Edits to a minibinder against a bacterial pleckstrin homology domain

A binder at this site had to satisfy the backbone hydrogen bonds of an exposed strand while covering nonpolar side chains scattered among charged ones. The target was a bacterial pleckstrin homology domain-containing protein from Flavobacterium, possibly a single domain of it. All structures and binding outcomes here were predicted by a model, and none was measured experimentally.

Target sequence: MRSVYEITVTKKGIKRKTLTSSKEEFIPYSSVLKVQTERIQGSYSDAGQITTGYFESTVFLENGTELLISPDHFENYHEIIVAIRSNVTN

Starting binder sequence: DEVLVTARDEAGETSRVTVNGKTLELPAMRNFAREIEDFLRKFSSRSDLLAFAKGQPPRRRRTVLMYADELLALAQ

The 76-residue binder paired its first strand with target Ile7 and Val9, covered target Ile50 with Phe43, Ala51 and Phe52, and met target Pro71 to His73 with the start of its third helix. Each mutant was built on, and compared with, the best design so far, called the current lead. Residues belong to the binder unless assigned to the target.

E2I with R60K was predicted to be helpful, and this mutant became the current lead. Loop residue Ile2 kept the backbone bond and packing that glutamate had made with target Lys11. In the third helix, Lys60 retained arginine's hydrogen bonds to target Pro71 and Asp72 and added packing against the aspartate, while Leu4 reached target Ala83. The added packing may explain the gain, but neither edit was isolated.

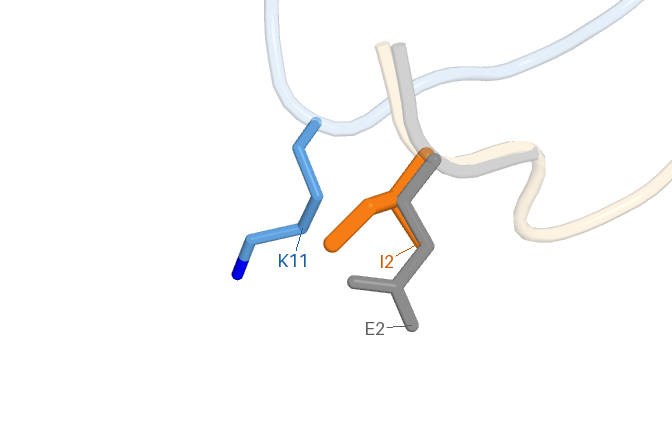
E2I beside target Lys11, with the old side chain gray, the new one orange and the target blue. Here and below, any dashes link polar atoms that lie close in one sampled model; the text follows the consensus of the predictions, so the two can differ.

D1E with V5W was expected to give a much weaker binder. Terminal Asp1 had hydrogen-bonded to target Thr10 and Lys12, whereas the longer glutamate only grazed Thr10. In the strand, Trp5 kept its backbone pairing but lost valine's contact with target Ile80, suggesting that the indole fitted poorly against the target helix.

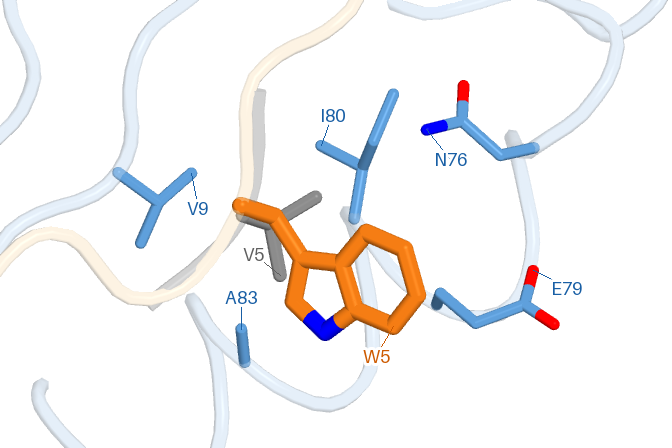
V5W with target Val9, Glu79 and Ile80.

With A11M and K60R, the modelled interaction became much weaker. Loop residue Met11 added target Arg2 to alanine's contact with target Val4. Restoring Arg60 preserved the hydrogen bonds but gave up packing on target Asp72. This was consistent with a preference for lysine, although methionine could also have been responsible.

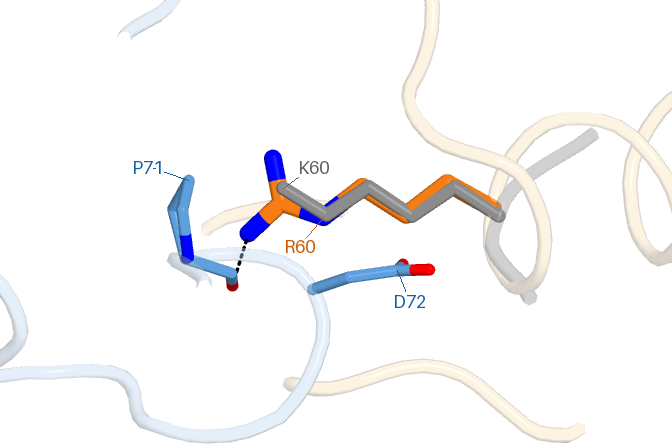
K60R with target Pro71 and Asp72.

F43I with P57L was predicted to be very harmful, leaving no reliable binding arrangement. Phe43 had covered the target loop from Ala47 to Ile50, and Pro57 had rested on target Tyr54 and Asp72. Losing a broad aromatic face or proline's rigidity could have disturbed these binder loops.

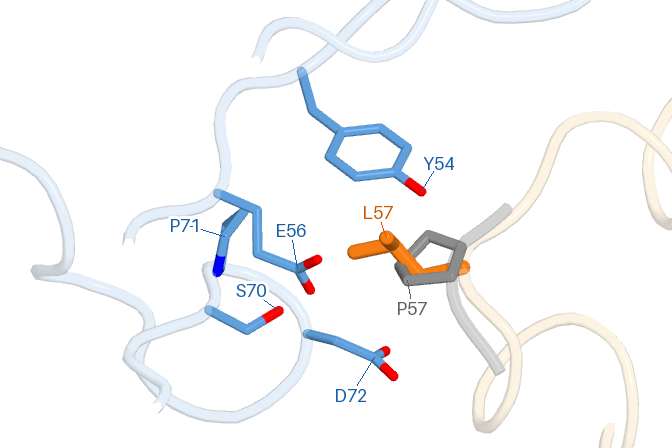
P57L with target Tyr54 and Asp72.

R8K with R30G strengthened the modelled interaction, and both edits were carried forward. Strand residue Lys8 lay against target Leu19, as arginine had. In the first helix, Gly30 gave up a backbone hydrogen bond to target Glu75. Elsewhere, Asp48 and Ala51 gained hydrogen bonds to target Ser45 and Ser43, so the benefit may have come from a shift in seating, despite some lost packing.

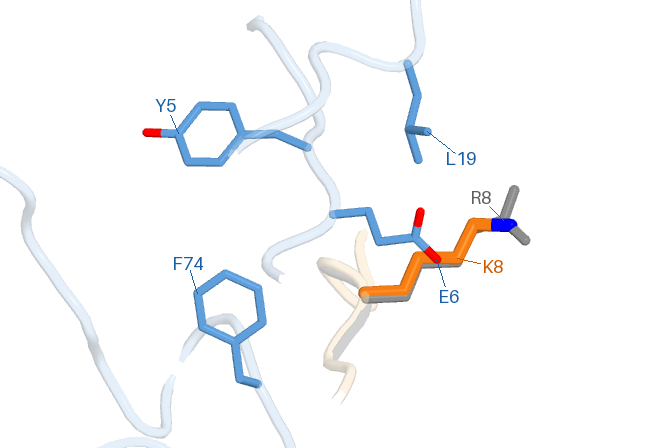
R8K with target Glu6 and Leu19.

The mutant carrying K8E and F43T was expected to bind far more weakly. Glu8 still touched target Leu19 but placed a negative charge near target Glu6. The small, polar Thr43 lost phenylalanine's packing on target Ala47 and Ile50. Both charge repulsion and an uncovered nonpolar patch were plausible causes.

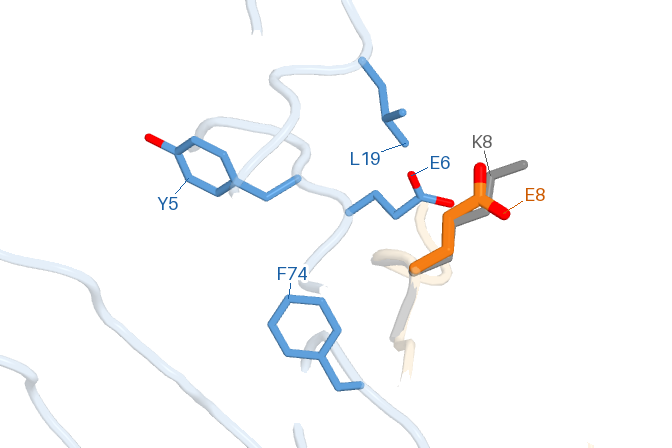
K8E with target Glu6 and Leu19.

L4G with V5I sharply weakened the modelled interaction. Gly4 kept the backbone bond to target Val9 but lost leucine's packing on target Val9, Thr10, Lys11 and Ala83, and Asp1 came away from target Thr10. Ile5 retained valine's contacts and added target Ala83, so the missing leucine was the likelier cause.

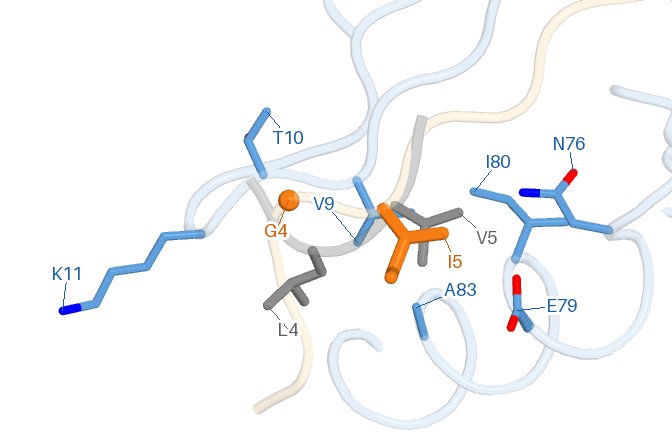
V5I and L4G with target Val9, Lys11, Ile80 and Ala83.

A7T with G55D was predicted to be severely harmful, and the model could not place the binder with confidence. The methyl group of strand residue Ala7 had sat against target Phe74 and Ile80, while Gly55 in the second helix had skimmed target Ser43, Thr51 and Tyr54. Either spot may have lacked room for a larger, polar side chain.

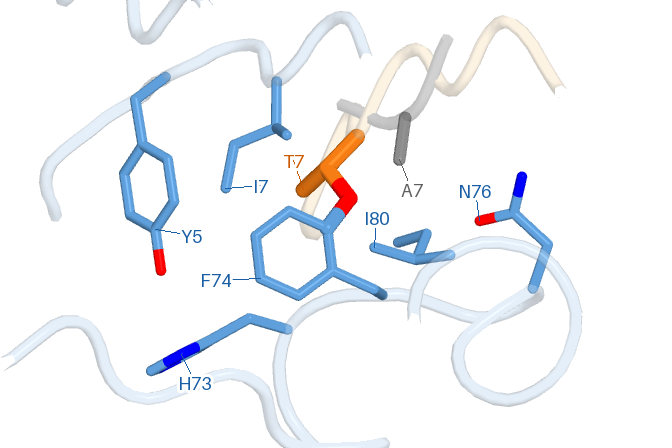
A7T with target Ile7, Phe74 and Ile80.

For G30N with R59N, predicted binding was far weaker and the binder's position uncertain. Gly30 had made little contact with target Glu75. Arg59, in the third helix, had bonded to target Asp72 through its backbone and packed on target His73. Asparagine removed its reach and charge, but the contacts did not reveal which edit mattered.

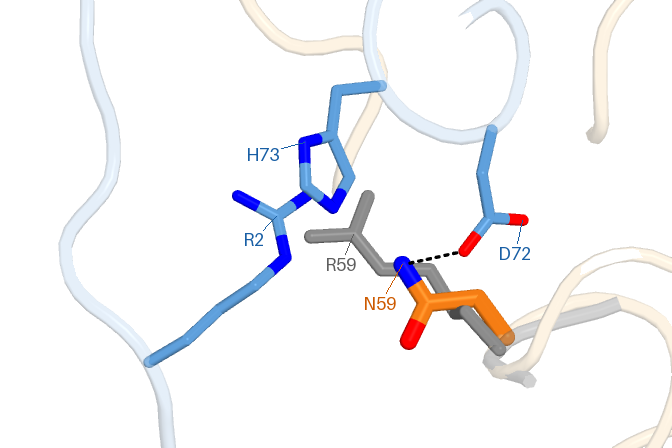
R59N with target Asp72 and His73.

L4Y with P57I was expected to yield a much weaker binder, with no dependable modelled complex. Tyrosine's rigid ring may have been too large for leucine's place between the target strand and target Ala83. Isoleucine also removed the proline that had lain against target Tyr54, so the cause remained ambiguous.

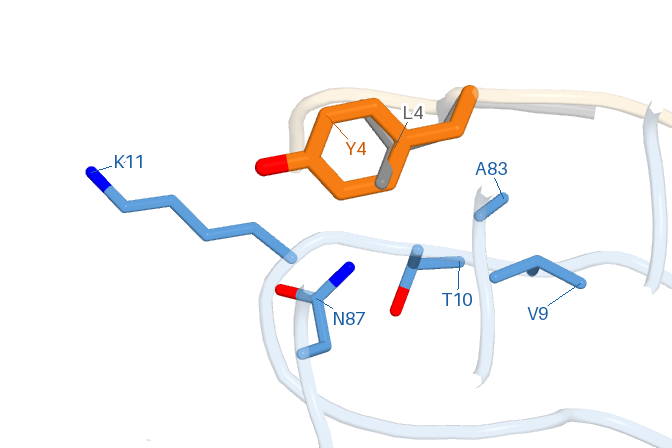
L4Y with target Val9, Lys11 and Ala83.

V5Y with A7I was predicted to do great harm, and no convincing complex emerged. Val5 and Ala7 had pointed from the same face of the strand toward target Ile80. Enlarging both probably crowded that face and obstructed backbone pairing.

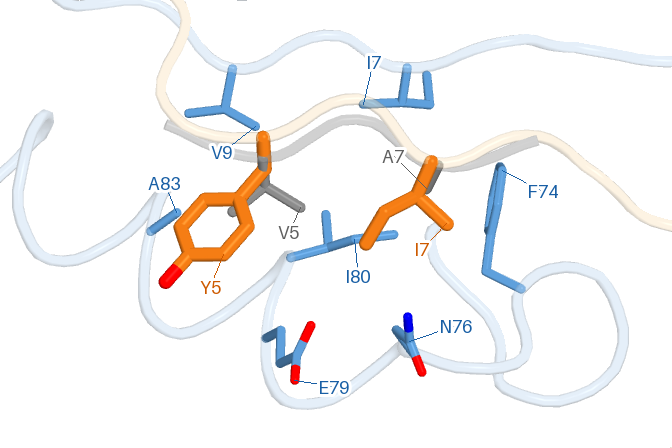
V5Y and A7I with target Phe74, Glu79 and Ile80.

The modelled interaction became far weaker with M29E and R59T, and the binding arrangement was unresolved. Loop residue Met29 had packed on target Glu75, which a glutamate might repel. Threonine also removed the long side chain that had lain on target His73.

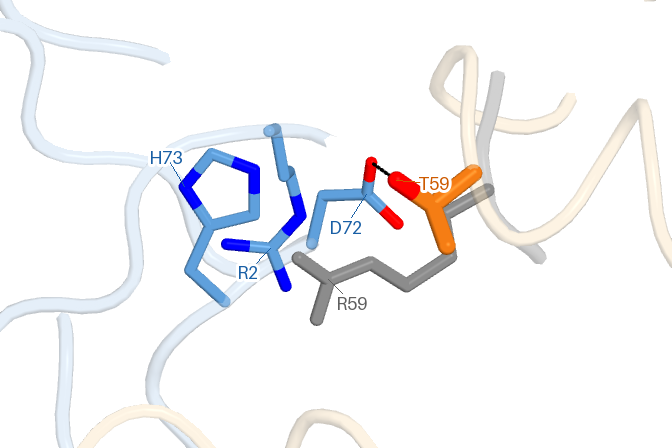
R59T with target Asp72 and His73.

E10A with F43Y was expected to make a stronger binder, and this mutant became the current lead. Loop residue Ala10 kept the backbone bond to target His73 while removing a negative charge near target Glu75. Tyr43 covered target Ala47 and Ile50 as phenylalanine had, and Val5, Ala11 and Met29 gained packing. Relief of repulsion was a reasonable explanation, though the edits were not separated.

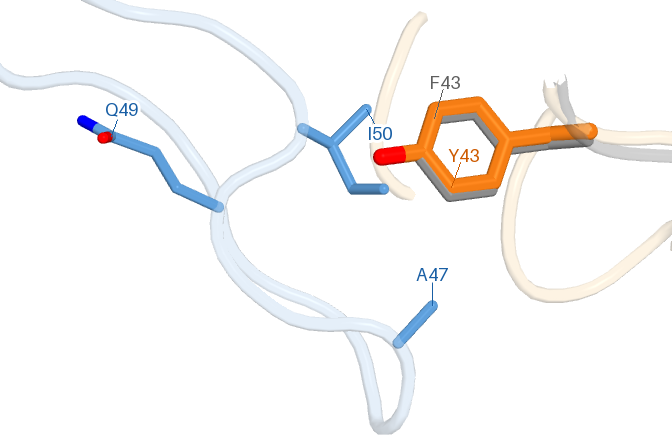
F43Y with target Ala47, Gln49 and Ile50.

K8Y with N31V was predicted to be strongly harmful. Tyr8 hydrogen-bonded to target Glu6 but left target Leu19 and carried no positive charge. In the first helix, Val31 still touched target Glu75 but lost the backbone bond that Asn31 had made to it. The new hydrogen bond apparently did not repay these losses.

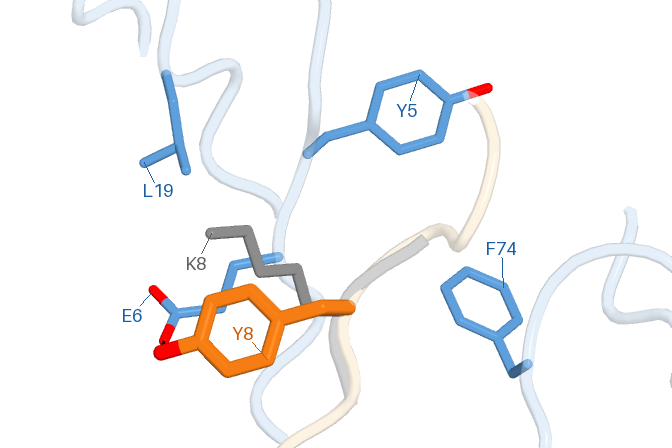
K8Y with target Glu6 and Leu19.

Q56K with R59S was predicted to be harmless but no improvement, so the current lead stayed. Loop residue Lys56, like glutamine, only brushed target Thr51 and Tyr54. Ser59 kept the backbone bond to target Asp72 and traded packing on target His73 for further hydrogen bonding to the aspartate. Arginine was therefore dispensable here, which suggested that its loss alone did not explain the asparagine and threonine mutants.

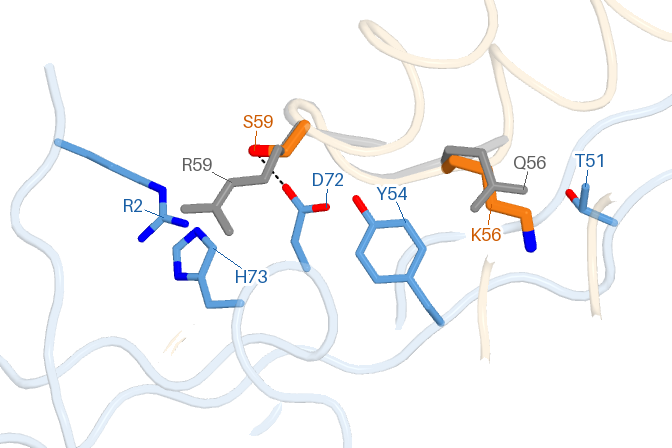
R59S and Q56K with target Tyr54, Asp72 and His73.

A11P with Q56K weakened the modelled interaction. Pro11 touched target Val4 as alanine had, but neighbouring Ala10 lost its backbone bond to target His73. Lys56 again made little contact and had been tolerated in the preceding mutant, so proline's constraint on the loop was the likelier cause.

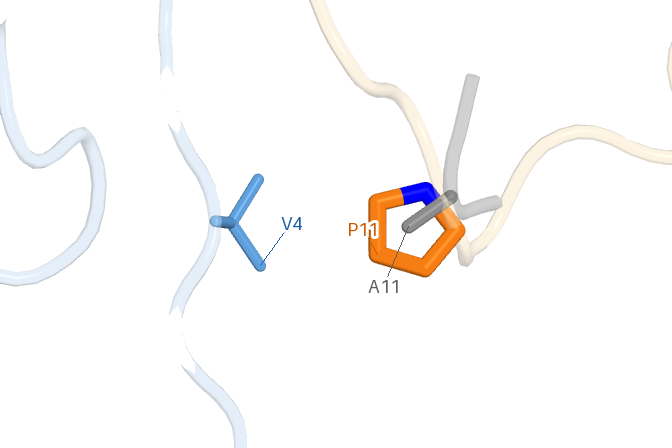
A11P with target Val4.

The best design carried E2I, R8K, E10A, R30G, F43Y and R60K. It had a confidently modelled interface and was predicted to bind far more strongly than the starting binder.

Final binder sequence: DIVLVTAKDAAGETSRVTVNGKTLELPAMGNFAREIEDFLRKYSSRSDLLAFAKGQPPRKRRTVLMYADELLALAQ

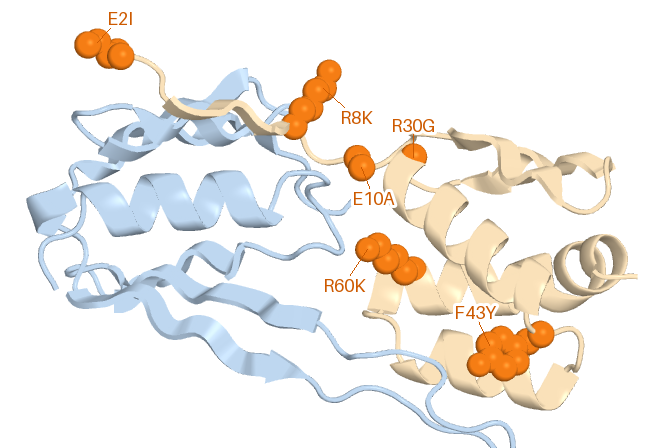
The final complex, with the target pale blue, the binder pale orange and side chains that differ from the start as orange spheres.

Because edits came in pairs, preferences at single positions remained inferences. The predictions favored a strand paired with the target's edge, anchored by Asp1, with leucine at position 4, a compact aliphatic residue at 5 and alanine at 7. They also favored an aromatic ring at 43 over target Ile50, proline at 57 against target Tyr54, and lysine at 8 and 60, near target Glu6 and Asp72 respectively. Met29 and Asn31 served against target Glu75, while position 59 bonded to target Asp72 through its backbone as either arginine or serine. The predictions argued against bulky side chains facing target Ile80, glycine or tyrosine at 4, proline at 11, and acidic residues at 8, 10 or 29, close to the target's own glutamates.